The starting design is a nanobody modelled against a DUF4375 domain-containing protein from Planctomycetaceae, where it sits across several helices and the C-terminal tail.

Target sequence: MSERLEEKTNPLMEAVTSDARWELEDELLVQVLGFTLYGYAFGVGRVIFLMDVEDINASVAGQLAALGVGPKYAQGLVEAAFECFMNEEDQSVHSQLVNIGHSHIASEDLSECVESIFKNTETLREHME

Starting nanobody: DVQLQESGGGLVQAGGSLRLSCAASGSLLNLMAVGWWRQAPGKEREFVARILIYGSADLADSVKGRFTISIDSAENTLALQMNRLKPEDTAVYYCFANGFENYWGQGTQVTVSS

Computed backbone of the complex, before any changes:
């Protein structure tokens, strides 16, 4: 079951991590990727593959940890993203990122999703300066 | 719209401690990052500390080891614990929050006497 999900998420992860703008040490970028990836993976796993939520969450946490972030950090991001999904009234920045990822579950071309990850990171970064 | 209100500023002797608080009108969990900046008279505003809501804290080199930033999500407040204060820490301290929009507090004065 997780292998089918990863066949869908791997192109997204490969496109992001092979982009010249990608840096693992950029914590803001890692978080934008994490919340966006979760929304995509939840939609694909739940709606298309009818996976249990626990299996989806474990797969996403594993994929984030495989990037080189700490396992507790990855699990914490997945837990936060899950809470955003469970609360439809959530208007947080994080919920918006999850919703963007989820909006791409039927897309054949993920290039817009990939670009949103980098553009949203830069928008948030500019507001921090 | 989020409104930010600082408190806890004041006059303190060098070597002393002070704790600043920032109350927010909306949930801090709705934001990406929150932090503190300061401005001394005649100087540019300078970064002090920032924390990602679900991530790590980052502090300016000049305050590392002396200042600690924290969030109390139950109280919906941001705090800055300032230890071993020096006269050069004298400034107006501003609470700052960022999401897709930026929010600033009005500032609280911290004065460190020799």
């Amino acid at each position: 079951m997780s292998e089918r999900l990863e066949e869908k998420t791997n192109p997204l992860m490969e496109a992001v991590t092979s982009d010249a703008r990608w840096e693992l040490e950029d914590e803001l970028l890692v978080q934008v990727l994490g919340f966006t990836l979760y929304g995509y993976a939840f939609g694909v796993g739940r709606v298309i593959f009818l996976m249990d939520v626990e299996d989806i969450n474990a797969s996403v946490a594993g994929q984030l940890a495989a990037l080189g972030v700490g396992p507790k950090y990855a699990q914490g991001l997945v837990e936060a993203a899950f809470e955003c999904f469970m609360n439809e009234e959530d208007q947080s920045v994080h919920s918006q990122l999850v919703n963007i990822g989820h909006s791409h579950i039927a897309s054949e071309d993920l290039s817009e999703c990939v670009e949103s990850i980098f553009k949203n990171t830069e928008t948030l970064r500019e507001h921090m300066e | 719209d989020v409104q930010l209100q600082e408190s806890g500023g004041g006059l303190v002797q060098a070597g002393g401690s002070l704790r600043l608080s920032c109350a927010a009108s909306g949930s801090l969990l709705n934001l990406m990052a929150v932090g503190w900046w300061r401005q001394a008279p005649g100087k540019e505003r300078e970064f002090v500390a920032r924390i990602l809501i679900y991530g790590s804290a980052d502090l300016a080199d000049s305050v590392k080891g002396r200042f600690t930033i924290s969030i109390d999500s139950a109280e919906n407040t941001l705090a800055l614990q300032m230890n071993r204060l020096k006269p050069e820490d004298t400034a107006v301290y501003y609470c700052f929050a960022n999401g897709f929009e930026n929010y600033w507090g009005q500032g609280t004065q911290v004065t460190v006497s020799s």

All structures and binding effects here are computed rather than measured. Numbering runs sequentially along each chain, without an antibody scheme, and residues belong to the binder unless marked as the target's.

In CDR1, Met32 lies among target Leu28, Gln31, Val93, His94, Leu124 and Met128. In CDR2, Tyr54 rests against target Phe35, Ala80 and His94, while Ser56 hydrogen-bonds to target Glu27. CDR3 follows the last helix into the tail, with Asn98, Gly99, Phe100 and Asn102 all meeting target His127. This design is the first baseline, and each new design is made from and compared with the best so far.

If Ala33Phe+Ser56Arg is made, binding to the target is likely to be far poorer. Ala33 sits against target Met128, and Ser56 holds target Glu27 through both backbone and hydroxyl. The variant cannot be placed reliably. Both replacements are much larger, so crowding is plausible, even though arginine complements the charge of glutamate.

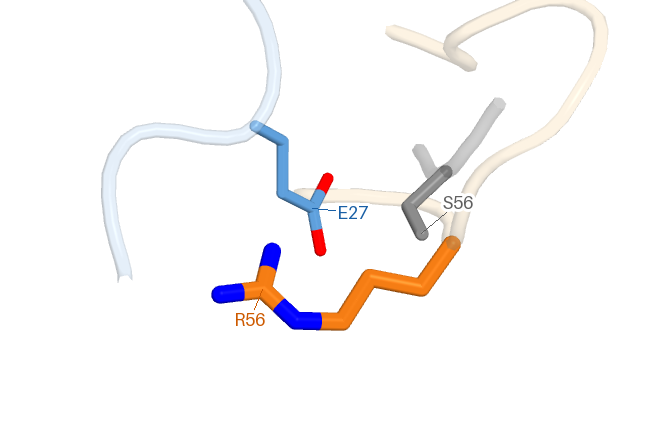
Ser56Arg beside target Glu27, with the old side chain in gray, the new one in orange and the target in blue. Only one of the repeated predictions is pictured each time, with dashes for its possible hydrogen bonds; the text follows the consensus of the predictions, so the two can differ.

Computed for Gly55Lys+Ser56Tyr: much weaker binding to the target. Gly55 grazes target Glu27, Gln31 and Tyr73, and no dependable pose emerges for the variant. Glycine permits backbone angles that lysine resists, and tyrosine cannot put its hydroxyl where serine does, so either could disturb CDR2.

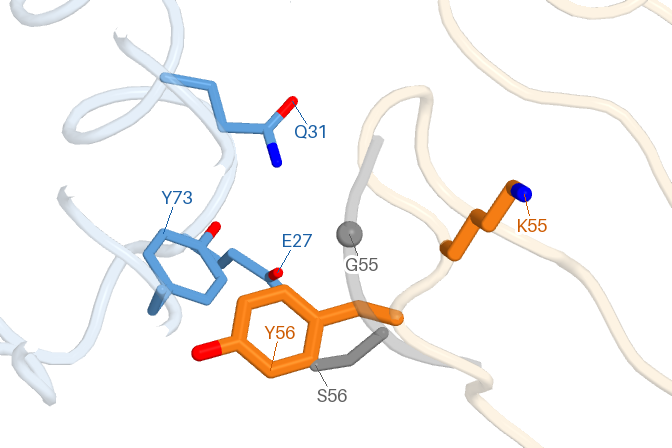
Gly55Lys+Ser56Tyr laid onto the baseline pose, near target Glu27, Gln31 and Tyr73.

If the binder is given Ala33Gly+Gly99Glu, it will likely bind the target far worse. Position 33 loses the methyl group that meets target Met128, and Gly99, whose backbone bonds to target His127, acquires a charged side chain. The new contacts are uncertain, but a carboxylate may be hard to accommodate so near the target's hydrophobic surface.

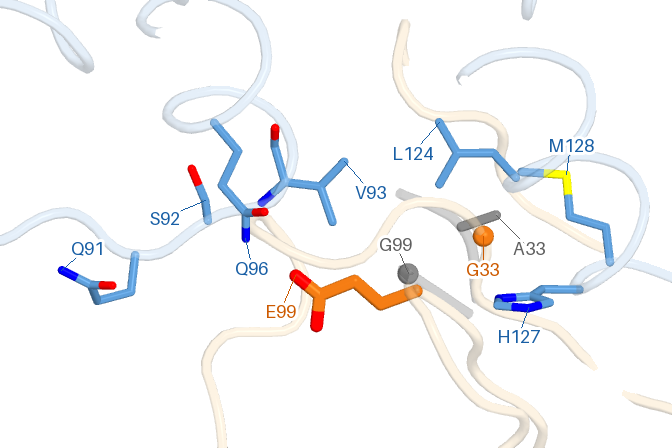
Ala33Gly+Gly99Glu laid onto the baseline pose, with target Val93, Leu124, His127 and Met128.

If Met32Tyr+Ile53Asn+Ser56Arg is made, binding is likely to be much poorer. A rigid ring with a polar tip replaces flexible Met32, Ile53 turns polar beside target His94, and the serine hydroxyl that bonds to target Glu27 disappears. With no trustworthy pose and three simultaneous mutations, the cause stays open.

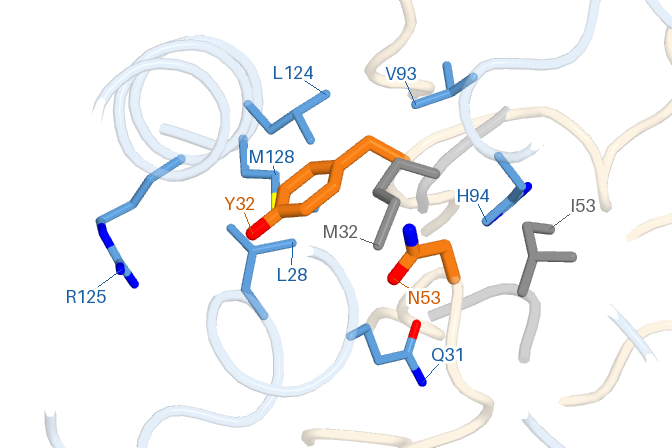
Met32Tyr and Ile53Asn laid onto the baseline pose, among target Leu28, Val93, His94 and Leu124.

Computed for Asn30Ser+Asn98Arg: much tighter binding to the target. Ser30 keeps the contact with target Ser92 and the backbone bond to target Val93. Where Asn98 bonds to the backbone of target Leu124, Arg98 reaches the backbones of target Thr123, Leu124 and Arg125. Target Met128 shifts from Met32 and Ala33 toward framework Trp37 and Arg45.

A helix ends in exposed carbonyls, which suit a positively charged hydrogen-bond donor. Arginine is therefore the likelier source of the gain, though the pair does not isolate it. Both mutations enter the baseline.

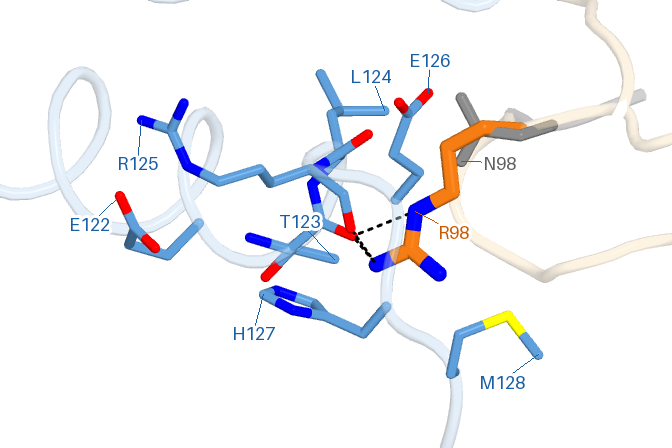
Asn98Arg beside the target stretch from Glu122 to Met128.

If the binder is given Gly55Asn+Phe100Tyr+Asn102Ala, it will likely bind far worse. Phe100 lies against target Val93, Gln96, Thr123 and Leu124, whereas Gly55 and Asn102 make only glancing contact. The variant has no well-defined placement. Burying a new hydroxyl at 100 could be costly, as could restricting the backbone at 55.

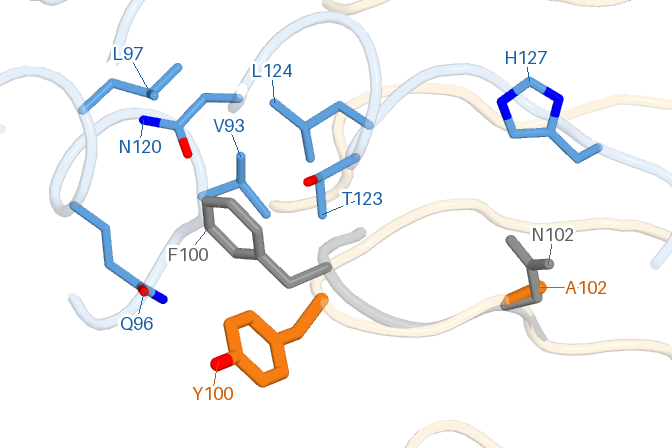
Phe100Tyr and Asn102Ala laid onto the baseline pose, with target Val93, Gln96, Leu124 and His127.

If Ile53Phe+Tyr54Phe is made, binding is likely to be far poorer. Both original residues touch target His94, and the bond from Tyr54 to target Gln31 uses the binder's backbone, which phenylalanine also offers. Without a reliable structure, the contacts cannot distinguish extra bulk at 53 from the missing hydroxyl at 54.

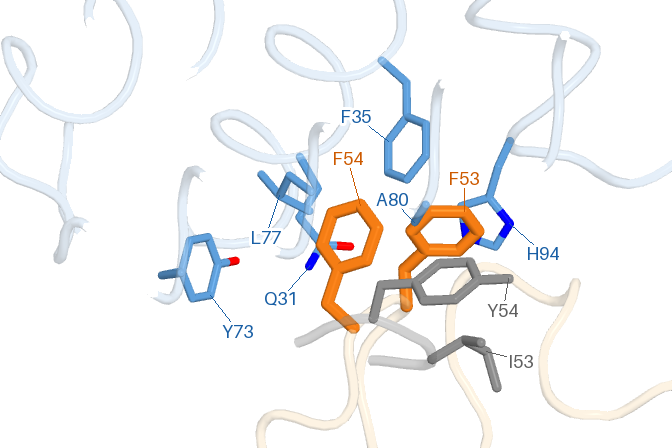
Ile53Phe+Tyr54Phe laid onto the baseline pose, near target Gln31, Phe35, Ala80 and His94.

Computed for Asp58His+Gly99Ala: tighter binding to the target. Asp58 has no lasting contact, while His58 brushes target Met128. Ala99, like the glycine, only skims target Val93 and Leu124. Elsewhere, target Met128 returns to Met32 and Ala33, Trp37 bonds to the backbone of target His127, and Met32 loses target His94. The benefit may come indirectly from reseating the tail. Both mutations are carried forward.

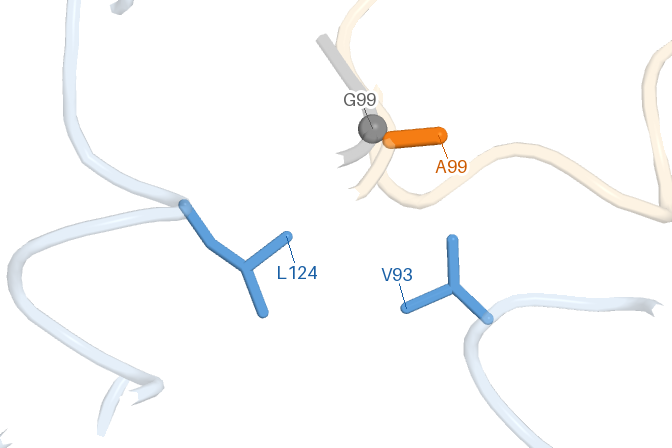
Gly99Ala beside target Val93 and Leu124.

If the binder is given Ser56Pro+Arg98His, it will likely bind much worse. In this baseline, Arg98 bonds to the backbone of target Thr123 and forms a salt bridge with target Glu126. The variant's pose is unresolved, but chemistry suggests losses at both sites: histidine is shorter and mostly neutral, and proline has neither a backbone NH nor a hydroxyl for target Glu27.

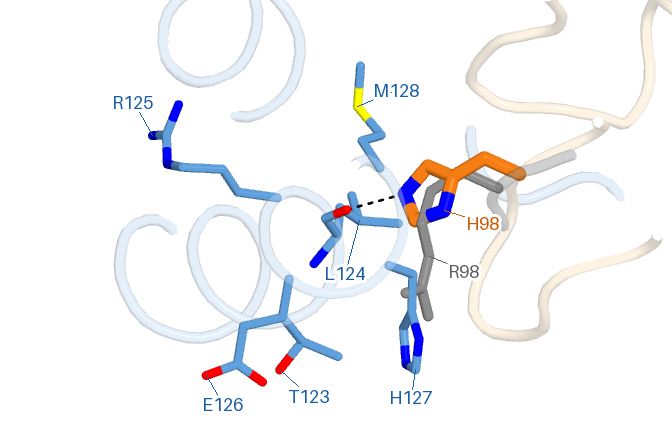
Arg98His with target Thr123, Leu124, Glu126 and Met128.

If Leu29Thr+Ala99Val is made, binding is likely to be far poorer. Leu29 only brushes target Ser92 and His94, and the contacts of Ala99 are just as light, so they explain little. No convincing pose results. Branched valine may lack room, or Leu29 may help support the shape of CDR1.

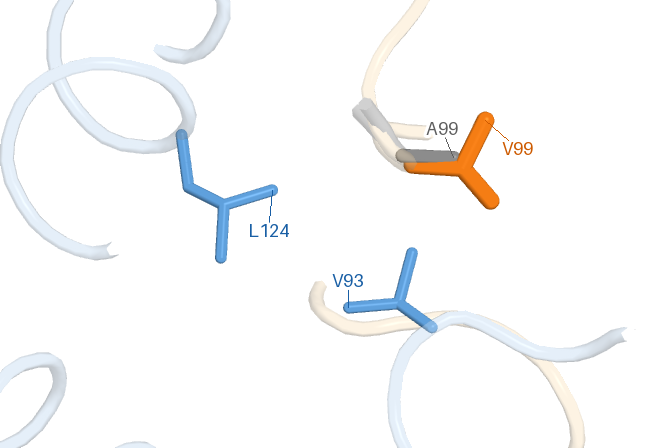
Ala99Val next to target Val93 and Leu124.

Computed for Met32Gln+Tyr54Glu+Gly55Asn: much weaker binding. Met32 faces target Leu28, Val93 and Leu124, and Tyr54 covers target Phe35 and Ala80. The variant's contacts cannot be assigned, but an amide and a carboxylate would probably give up water for little return on these nonpolar surfaces. Losing Gly55 may add strain.

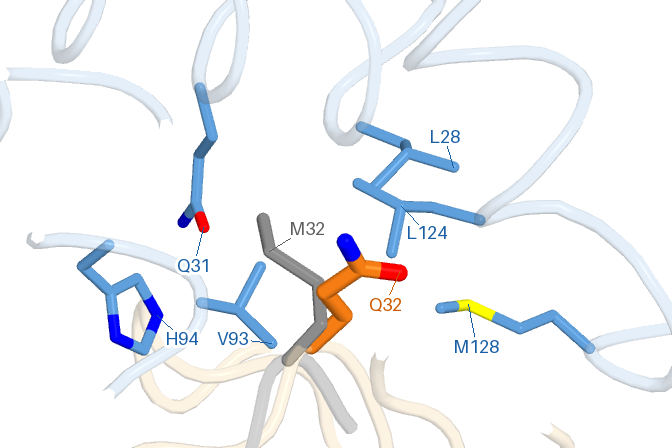
Met32Gln laid onto the baseline pose, among target Leu28, Val93, Leu124 and Met128.

If the binder is given Ser30Tyr+Tyr54Thr, it will likely bind far worse. Ser30 holds target Val93 through its backbone, which tyrosine could also do. Threonine, however, is too short to replace a ring against target Phe35, Ala80 and His94. That makes position 54 the stronger suspect, though there is no secure pose to check.

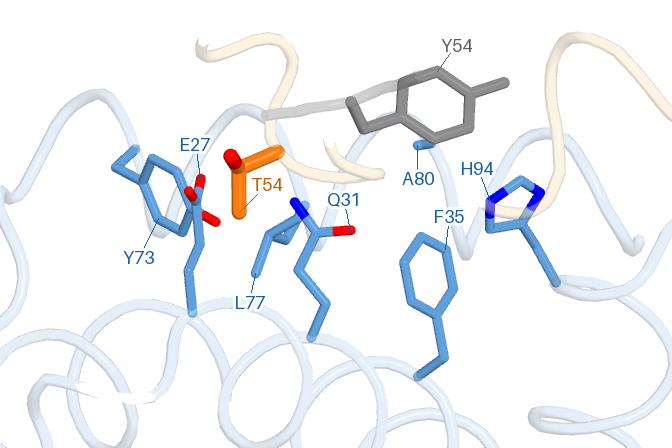
Tyr54Thr laid onto the baseline pose, near target Phe35, Ala80 and His94.

If Ser30Gln+Phe96Leu+Arg98Tyr is made, binding is likely to be much poorer. Gln30 preserves the serine's contacts, but Leu96 no longer reaches target His127, and Trp37 loses that residue too. Tyr98 leans on target His127 and Met128 without the arginine's backbone bond or salt bridge. A new bond from Arg50 to the backbone of target Met128 apparently cannot compensate.

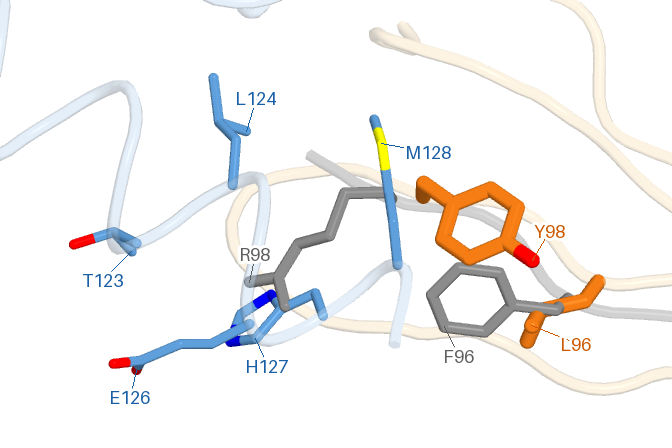
Phe96Leu and Arg98Tyr with target Thr123, Glu126, His127 and Met128.

Computed for Leu31Phe+Met32Phe: essentially unaltered binding. Phe32 keeps the methionine's partners and adds target Val32, while Phe31 lightly touches target Val93 as well as target His94. The site around 32 seems to accept a nonpolar ring, but added contact need not mean added affinity. The baseline stays as it is.

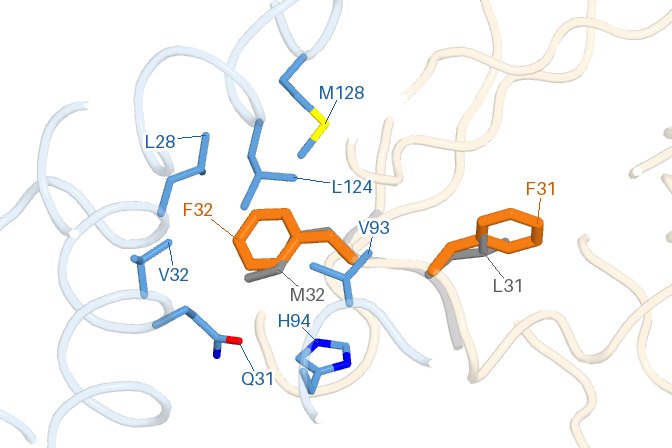
Leu31Phe+Met32Phe among target Leu28, Val32, Val93, His94 and Leu124.

If the binder is given Leu52Arg+Arg98His, it will likely bind far worse. Arg52 forms a salt bridge with target Glu27 but gives up the leucine's contacts with target Leu28 and Met128. His98 still bonds to the target backbone, while the salt bridge to target Glu126 passes to Arg50. Met32 and Ala33 also lose target Met128, so the new charge pairs seem not to repay the lost packing.

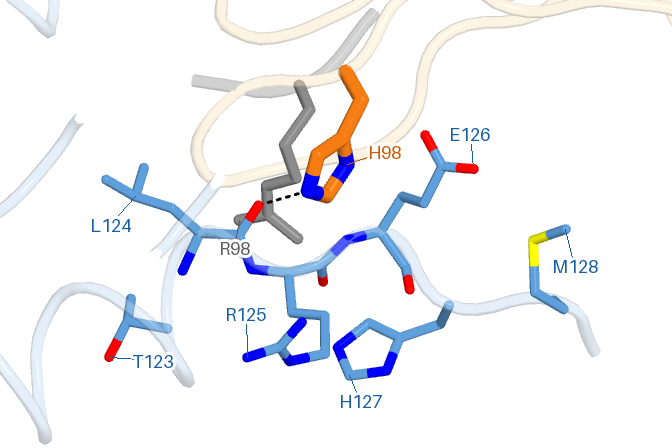
Arg98His beside target Leu124, Arg125 and Glu126.

If Ser30Asn+Leu31Phe+Ala99Gly is made, binding is likely to be better. Positions 30 and 99 regain their starting residues with no change of partners, and Phe31 skims target Val93 and His94. Both Met32 and Ile53 now settle against target His94, which suggests a subtle adjustment of the loops that cannot be credited to one mutation. This design becomes the baseline.

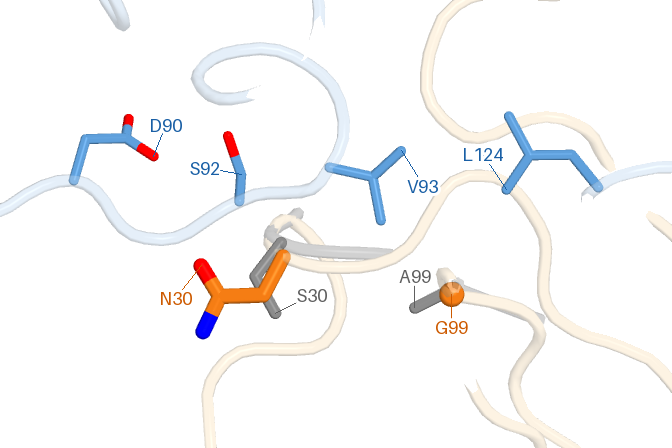
Ser30Asn and Ala99Gly with target Asp90, Ser92, Val93 and Leu124.

Computed for Asn30Tyr+Ser56Arg: weaker binding to the target. Tyr30 retains the contacts with target Ser92 and Val93. Arg56 keeps the backbone bond to target Glu27 but loses the side-chain bond and forms no salt bridge in its place. That loss may explain the decline, which comes despite Arg50 pairing with target Glu129.

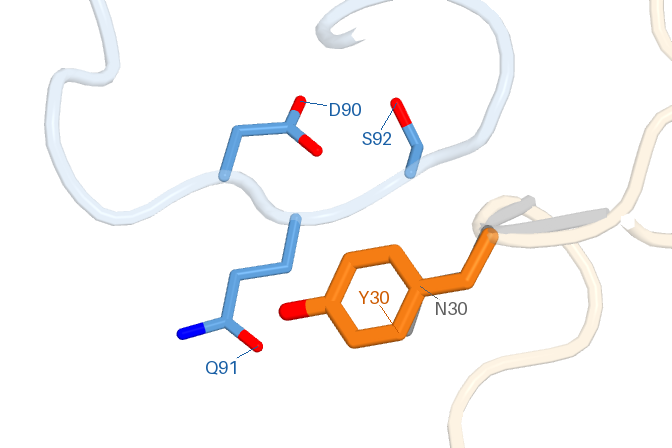
Asn30Tyr beside target Asp90, Gln91 and Ser92.

If the binder is given Met32Tyr+Gly99Gln, it will likely bind much worse. No reliable placement is found. Since phenylalanine is tolerated at 32, the tyrosine hydroxyl may fit badly among target Leu28, Val93 and Leu124. Glutamine may equally be too large for the space at 99.

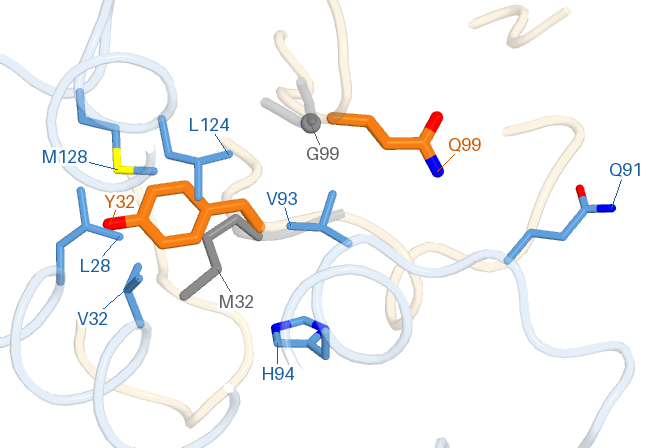
Met32Tyr+Gly99Gln laid onto the baseline pose, with target Leu28, Val93, Leu124 and Met128.

The best design of the series is the baseline reached with Ser30Asn+Leu31Phe+Ala99Gly. It differs from the start by Leu31Phe+Asp58His+Asn98Arg and is predicted to bind far better, with a confidently modelled interface.

Final nanobody: DVQLQESGGGLVQAGGSLRLSCAASGSLLNFMAVGWWRQAPGKEREFVARILIYGSAHLADSVKGRFTISIDSAENTLALQMNRLKPEDTAVYYCFARGFENYWGQGTQVTVSS

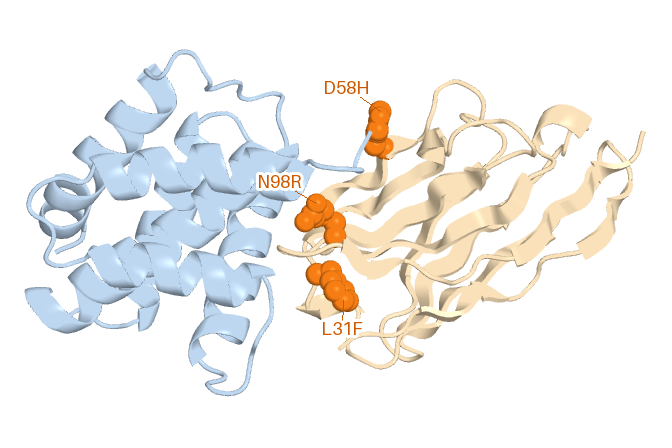
The final complex, with the target in pale blue, the binder in pale orange and the side chains of Leu31Phe+Asp58His+Asn98Arg as orange spheres.

The predictions favor a binder that covers this target's helices with hydrophobic side chains: methionine or phenylalanine at 32, Leu52 against target Leu28 and Met128, the Tyr54 ring over target Phe35 and Ala80, and Phe100 against target Val93 and Leu124. Polar anchors surround this center. The backbone at 30 pairs with target Val93, Ser56 holds target Glu27, and the long, positive Arg98 reaches target Thr123 and Glu126. Trp37, Phe47, Phe96 and Trp104 provide an aromatic surface for the target's tail.

The predictions also favor keeping Ala33 and Gly55, with glycine or alanine at 99. They disfavor designs with bulk at those small positions, polar groups at 32, no ring at 54, or replacements for Ser56 or Arg98. Because the mutations come in combinations, each of these single-position preferences remains an inference.